The target is a bacterial protein of the SMI1 / KNR4 family (SUKH-1).

Target sequence: MSLTMNPPPLSEAVEIFLSRVDFTLPEGYERFIRSSNGAEGFLKNAYVILWPIEDLFTHNEGYRVEEYAPGFFIIGSDGGGTSYAVDKQTGALYEMPFIGMSREEASWVAKDFDDFIDRA

Starting nanobody, numbered sequentially rather than by an antibody scheme: EVQLVESGGGLVQAGGSLRLSCAASGFTISSYTMGWYRQAPGKQRVVVASITSSGTTGYPDSVKGRFTISRDNAKNTVYLQMNSLKPEDTAVYYCAKIPKGYPDTEHWGQGTQVTVSS

Predicted starting complex, target first:
């Protein structure tokens, strides 16, 4: 795997982000965002972009995720037409298309964030 | 207006080599992660090479060791050297700025066809 890790976010950015989160963040993801404000690269054969925390709510609002795929929160993409999302209730990782987004179009990828990093 | 013009594709025998070029205009590539994507018929367009603004490269295992991405910021151009080509590399190849999130401005060129015969 060859992810390039972004620098850690400012402490204030973390506090603002956590104050807005209304669900339990997946195992390992909270630890990840405290040390790396996003990342990009290949996890074997999958390209992965994990977005900076400052952008997450704006992106989820812009894609209207709660309208089209309620209960998901997008944390990144494959650099193309596929998003990576957390199921807010289970903490599991899914992929789903940006265009034609719905829960029916989502595919389970990993049980949690640590598993996602190890599998992709 | 953002434009991306891919060139250098063609028909080549397995084991052969091709060098693709991507001339970008309407934006300066120097600040962005640039990528080469490929799309085979009936398949999704996927990243097969990436290069960050600092020059760090990445590849999927399927092409690692065979493909090399490079950038020439002065010419606003990205390249893909493809060696030891296999029939499964047959696809239309596109270059793009790898989008970082919303809004996702999808600017695609026409691509360049690579066909690898056995």
């Amino acid at each position: 795997m060859s992810l390039t890790m972004n620098p850690p976010p400012l402490s204030e950015a973390v506090e603002i982000f956590l104050s807005r989160v209304d669900f339990t963040l997946p195992e390992g993801y909270e630890r990840f965002i405290r040390s790396s404000n996003g990342a990009e690269g290949f996890l074997k054969n999958a390209y992965v972009i994990l977005w900076p925390i400052e952008d997450l709510f704006t992106h989820n609002e812009g894609y209207r995720v709660e309208e089209y795929a309620p209960g998901f929160f997008i944390i990144g993409s494959d650099g193309g037409g596929t998003s990576y999302a957390v199921d807010k209730q289970t903490g599991a990782l899914y992929e789903m298309p940006f265009i034609g987004m719905s829960r029916e179009e989502a595919s389970w990828v990993a049980k949690d964030f640590d598993d996602f990093i190890d599998r992709a | 207006e953002v434009q991306l013009v891919e060139s250098g594709g063609g028909l080549v025998q397995a084991g052969g080599s091709l060098r693709l070029s991507c001339a970008a205009s309407g934006f300066t590539i120097s600040s962005y992660t640039m990528g080469w994507y490929r799309q085979a018929p009936g398949k999704q367009r996927v990243v097969v090479a990436s290069i960050t603004s600092s020059g760090t490269t990445g590849y999927p295992d399927s092409v690692k060791g065979r493909f090399t991405i490079s950038r020439d910021n002065a010419k606003n151009t990205v390249y893909l050297q493809m060696n030891s080509l296999k029939p499964e590399d047959t696809a239309v190849y596109y270059c793009a700025k790898i989008p970082k999130g919303y809004p996702d401005t999808e600017h695609w060129g026409q691509g360049t066809q690579v066909t690898v015969s056995s």

All structures and binding outcomes here are computed, not measured.

What do Ser50Ile and Thr56His do in the binder's CDR2 loop? Ser50 rests against target Tyr47, while Thr56 only grazes target Thr4.

Result: Predicted binding is weaker, so the start remains the incumbent, the best design so far. Ile50 reaches target Phe42 as well as Tyr47, but His56 finds no steady partner and binder Ile98 loses its contact with Tyr47. A larger residue at 50 may crowd this aromatic patch.

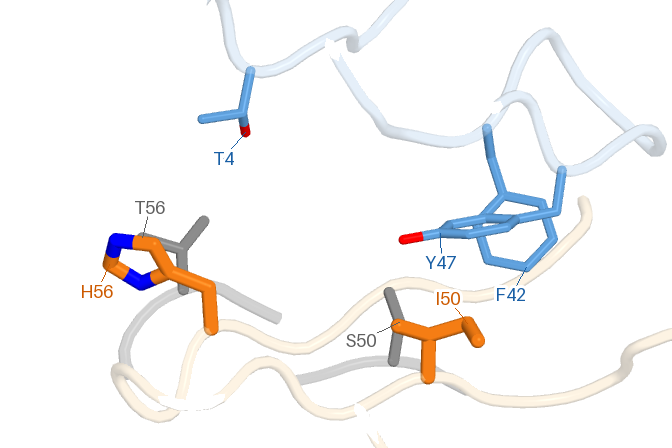
Ser50Ile and Thr56His near target Thr4, Phe42 and Tyr47, with old side chains gray, new ones orange and target residues blue. The close-ups each come from a single predicted structure, whose polar contacts are dashed; a bond that most other predictions lack is treated as absent in the text.

How about Thr33Glu in CDR1 with Ile98Leu in CDR3? Thr33 hydrogen-bonds to target Glu40, and Ile98 lies against target Tyr47.

Result: Predicted binding is far weaker, and the mutant cannot be placed reliably on the target. Repulsion between Glu33 and target Glu40 is plausible, though the reshaped side chain at 98 may contribute.

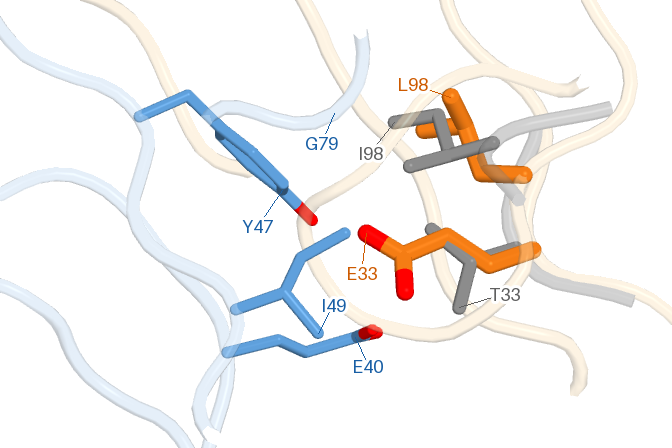
Thr33Glu and Ile98Leu laid onto the incumbent's pose, near target Glu40 and Tyr47.

What if CDR3 takes Ile98Tyr and Tyr102Met? Ile98 touches target Tyr47. Tyr102 leans on His59 and Tyr63 in a target helix, with a backbone hydrogen bond to His59.

Result: Binding is predicted to be much weaker, with no trustworthy complex to inspect. The helix may need an aromatic partner, or tyrosine may be too big for position 98.

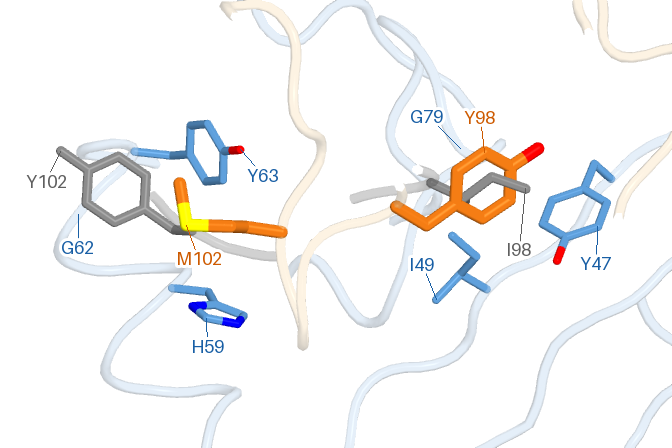
Ile98Tyr and Tyr102Met laid onto the incumbent's pose, near target Tyr47, His59 and Tyr63.

How do two histidines, Thr33His and Ile98His, fare? They replace the compact, branched side chains that meet target Glu40 and Tyr47.

Result: This mutant has far weaker predicted binding and an uncertain placement. Polar rings may fit poorly at one or both sites.

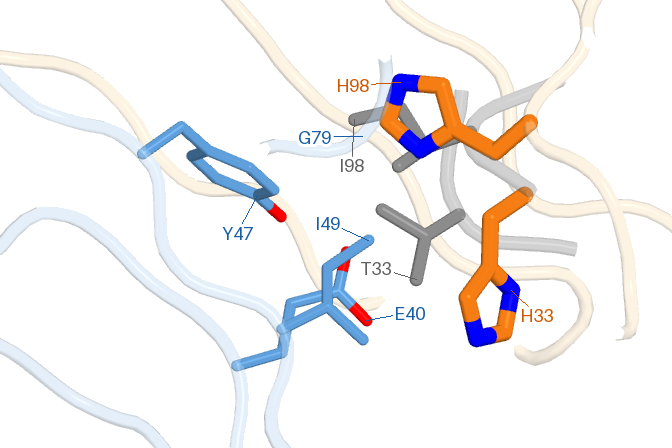
Thr33His and Ile98His with target Glu40, Tyr47, Ile49 and Gly79.

What happens with Thr52Phe and Pro99Asn? Thr52, in CDR2, just brushes target Glu40, and Pro99, in CDR3, sits against Gly79 in a target loop.

Result: Predicted binding is stronger, and both mutations join the incumbent. Phe52 presses against target Glu40, whereas Asn99 makes only light contact. Binder Tyr37 adds a hydrogen bond to the backbone of target Asp78, although Thr33 and Tyr102 each lose one. The broad ring at 52 may cover the target strand better, but neither mutation is tested alone.

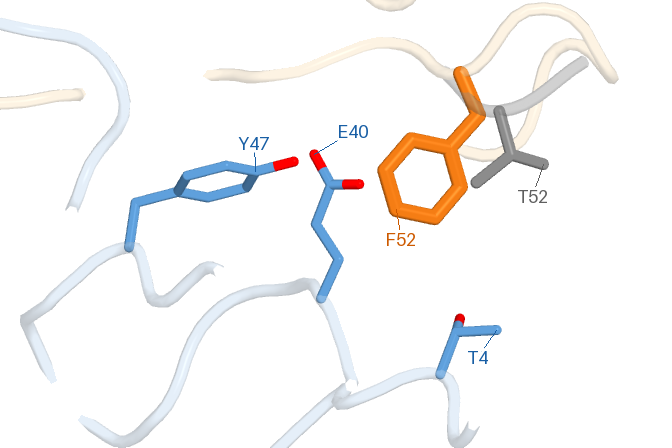
Thr52Phe with target Thr4, Glu40 and Tyr47.

How does CDR3 respond to Gly101Ser and Thr105Gly? The backbone of Gly101 hydrogen-bonds to target Tyr63, and Thr105 bonds to the backbone of target Gly79.

Result: The pair weakens predicted binding. Ser101 now touches target His59, but both hydrogen bonds are gone and Gly105 has no lasting contact. The lost bonds, or the loss of glycine's flexibility at 101, could be responsible.

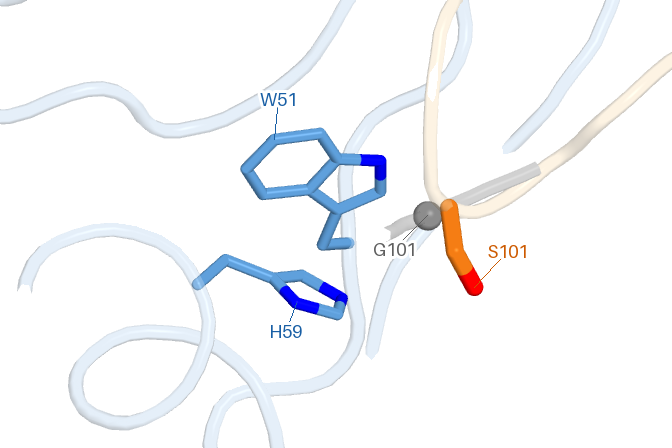
Gly101Ser with target Trp51 and His59.

What comes of Phe52Lys and Tyr59His in CDR2? Phe52 covers the acidic target Glu40, while Tyr59 skims target Phe42.

Result: Predicted binding comes out weaker. Despite its positive charge, Lys52 forms no salt bridge and hardly reaches target Thr4 and Glu40. The binder's new histidine stays peripheral, so losing the Phe52 ring's packing is a likely cost.

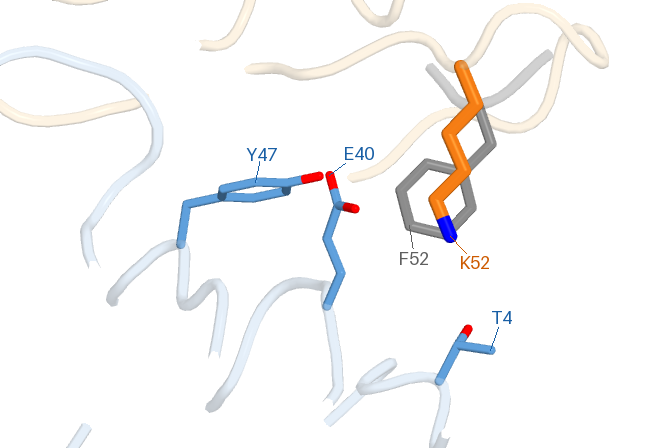
Phe52Lys with target Thr4, Glu40 and Tyr47.

What if a positive charge moves between loops, through Phe52Arg and Lys100Ile? Both old residues touch target Glu40, Lys100 through a salt bridge. Lys100 also meets target Ile49 and makes a backbone hydrogen bond to target Trp51.

Result: The mutant is predicted to bind far more weakly. Arg52 takes up a salt bridge to Glu40 and touches target Thr4, while Ile100 keeps the Ile49 and Trp51 contacts. A bridge from 52 apparently cannot replace a ring there plus a charge at 100.

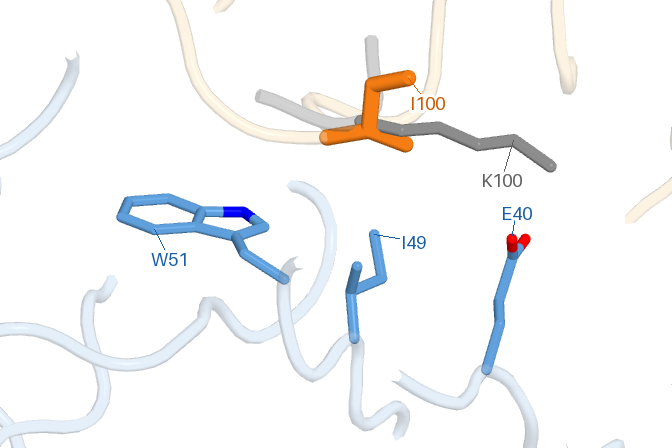
Lys100Ile with target Glu40, Ile49 and Trp51.

Does removing two hydroxyls, with Thr33Ala and Tyr59Phe, matter? In the incumbent, Thr33 only brushes target Glu40 and Tyr47, and Tyr59 grazes target Phe42.

Result: Predicted binding is much weaker. Ala33 has no steady contact, Phe59 stays marginal, and contacts around target Gly79 reshuffle. These modest changes do not explain so large a drop.

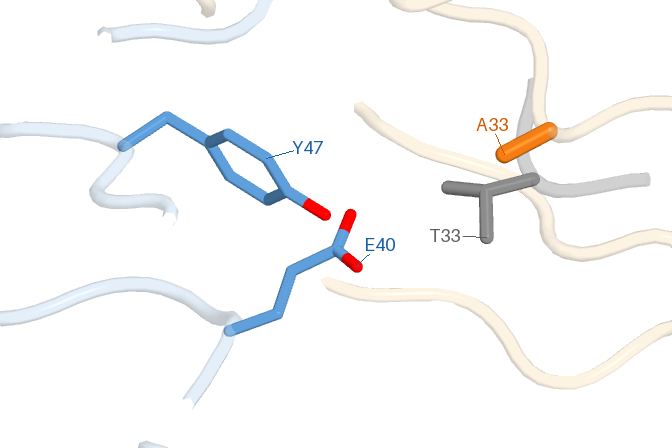
Thr33Ala with target Glu40 and Tyr47.

What about stiffening CDR2 with Gly58Pro while loosening CDR3 with Pro103Gly? Gly58 lightly touches target Phe42, as Pro103 does target Tyr63.

Result: Stronger predicted binding makes this mutant the incumbent. Pro58 nestles against target Gly41 and Phe42, and binder Ser50 and Ser62 gain hydrogen bonds to target Tyr47 and Asn45, though binder Tyr37 loses its bond to target Asp78. Gly103 has no steady partner, so any benefit from it is probably through loop shape.

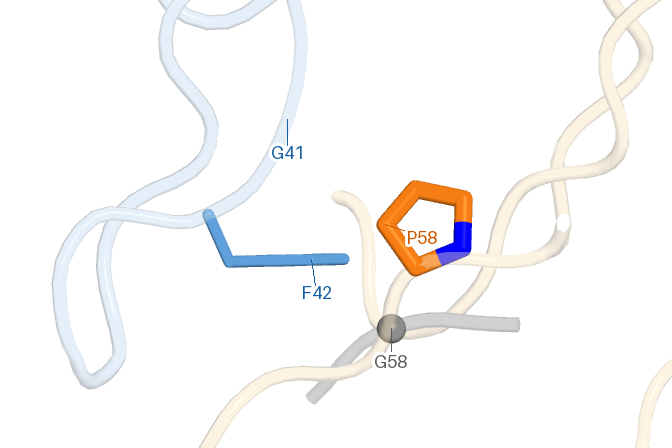
Gly58Pro with target Gly41 and Phe42.

Where do Ser50Met and Tyr59Pro lead? Ser50 now both touches and hydrogen-bonds to target Tyr47, and Tyr59 remains at the edge of target Phe42.

Result: They make predicted binding far weaker. Met50 spans both target rings without the hydrogen bond, Pro59 loses steady contact, and binder Tyr37 lets go of target Gly79. Bulk at 50 may again disturb its neighbors, and proline may distort the backbone.

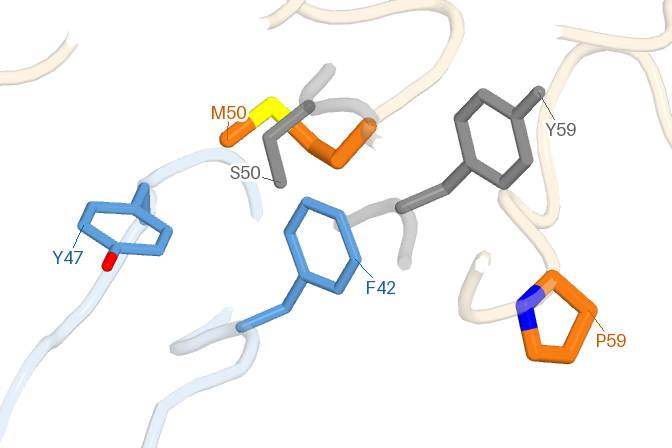
Ser50Met and Tyr59Pro with target Phe42 and Tyr47.

How do Phe52Leu and Pro58Met compare with the incumbent? Phe52 lies across target Thr4 and Glu40, and Pro58 against target Gly41 and Phe42.

Result: Predicted binding weakens sharply. Leu52 keeps only Thr4, while Met58 extends its reach to target Ser2, Leu3 and Glu40. Wider contact seemingly cannot make up for losing the aromatic ring, proline's rigidity, or both.

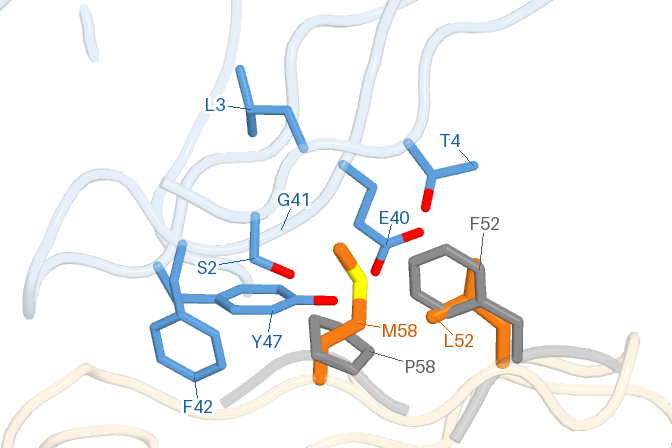
Phe52Leu and Pro58Met with target Ser2, Leu3, Thr4, Glu40, Gly41 and Phe42.

What follows when two reversions, Pro58Gly and Asn99Pro, accompany Tyr59Val and Lys100Arg? Pro58 sits on target Gly41 and Phe42, Tyr59 grazes Phe42, Asn99 has faint contacts including target Ile49 and Gly79, and Lys100 pairs with target Glu40.

Result: Binding is predicted to be stronger, and all four mutations carry forward. Arg100 keeps the salt bridge and the backbone bond to target Trp51, while binder Val47 and Ile98 gain contact with target Gly79. The other three mutated residues touch only lightly. The binder may seat better overall, but no single mutation can take the credit.

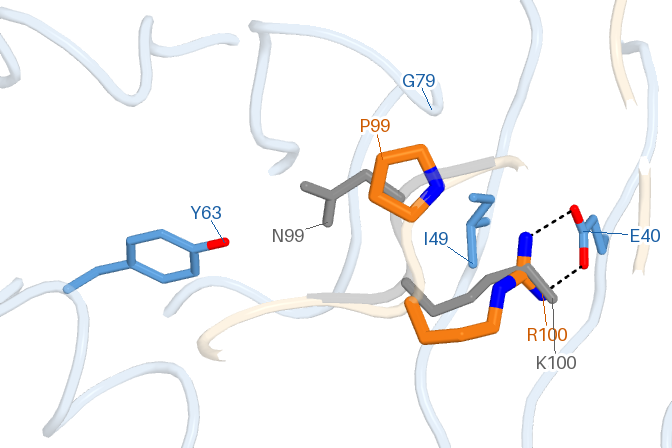
Lys100Arg and Asn99Pro with target Glu40, Ile49, Tyr63 and Gly79.

What is the effect of Val59Tyr with Gly101Val? Val59 skims target Phe42, and Gly101 lies just within reach of target Trp51, His59 and Tyr63.

Result: Far weaker predicted binding leaves the incumbent in place. Tyr59 stays peripheral and Val101 presses on target His59, while binder Tyr37, Val47 and Ile98 all lose their packing against target Gly79. As with serine earlier, a side chain at 101 may shift how the binder sits.

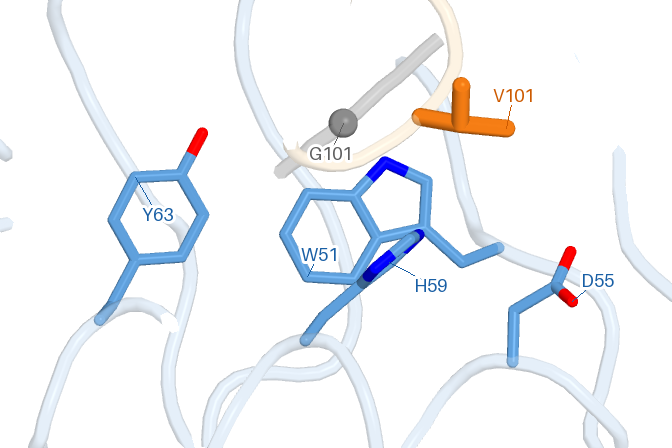
Gly101Val with target Trp51, Asp55, His59 and Tyr63.

And if Val59Tyr is paired with Tyr102Pro? Val59 has only its light touch on target Phe42. Tyr102 lies along target His59, Gly62 and Tyr63, with backbone hydrogen bonds to His59 and Tyr63.

Result: Predicted binding is much weaker, and no dependable arrangement emerges. Proline lacks both an aromatic ring and a backbone NH, which probably undermines the hold on the helix.

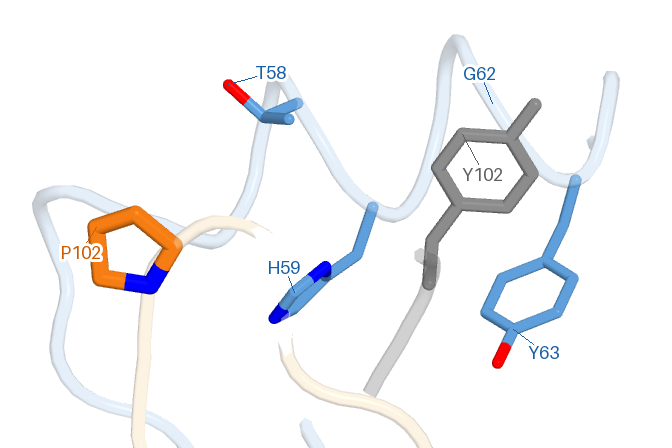
Tyr102Pro laid onto the incumbent's pose, near target His59, Gly62 and Tyr63.

What do Val59Ile and Tyr102His do? One enlarges the residue beside target Phe42, and the other replaces the tyrosine on the target helix with a smaller, more polar ring.

Result: This pair also gives far weaker predicted binding, with a pose too uncertain for reading contacts. Histidine may cover the helix poorly, although a cost from Ile59 cannot be excluded.

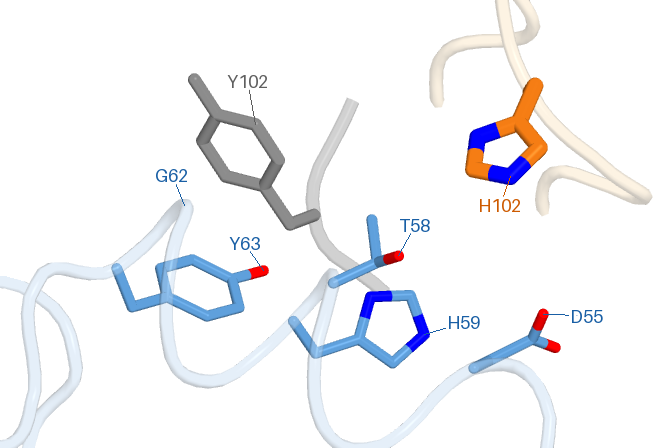
Tyr102His laid onto the incumbent's pose, near target His59, Gly62 and Tyr63.

The best design of the series carries Thr52Phe, Tyr59Val, Lys100Arg and Pro103Gly. Its predicted binding is far stronger than the start's, and its interface is modelled with confidence.

Its sequence: EVQLVESGGGLVQAGGSLRLSCAASGFTISSYTMGWYRQAPGKQRVVVASIFSSGTTGVPDSVKGRFTISRDNAKNTVYLQMNSLKPEDTAVYYCAKIPRGYGDTEHWGQGTQVTVSS

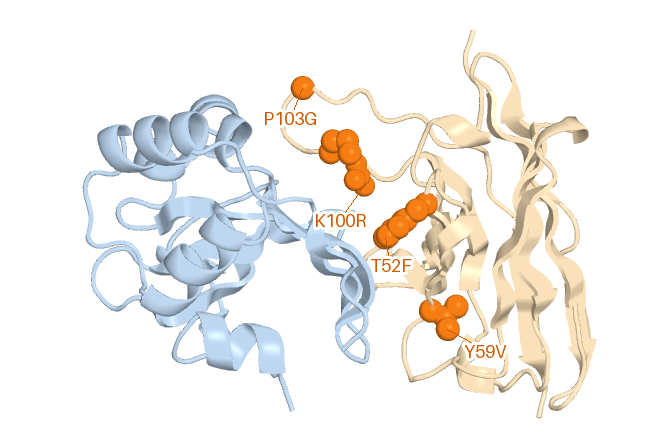
The whole final complex, with the target pale blue, the binder pale orange and side chains that differ from the start as orange spheres.

Against this target, the predictions favor a binder with phenylalanine at 52 over target Thr4 and Glu40, a positive residue at 100 (arginine in the best design) paired with Glu40, and tyrosine at 102 along the target helix. They also favor a small serine at 50 and a branched, hydrophobic isoleucine at 98 beside target Tyr47. The framework, never mutated here, supplies much of the remaining interface: Tyr37 and Val47 meet target Gly79, Val47 and Pro60 cover target Phe42, Asp61 and Ser62 hydrogen-bond to the target's Lys44 and Asn45 loop, and Gln44 bonds to target Thr82.

The predictions disfavor bulk at binder position 50, a side chain at 101, nonaromatic residues at 52, and the tested replacements of Thr33, Ile98 and Tyr102. Since every mutant combines changes, these preferences are inferred from patterns across the series.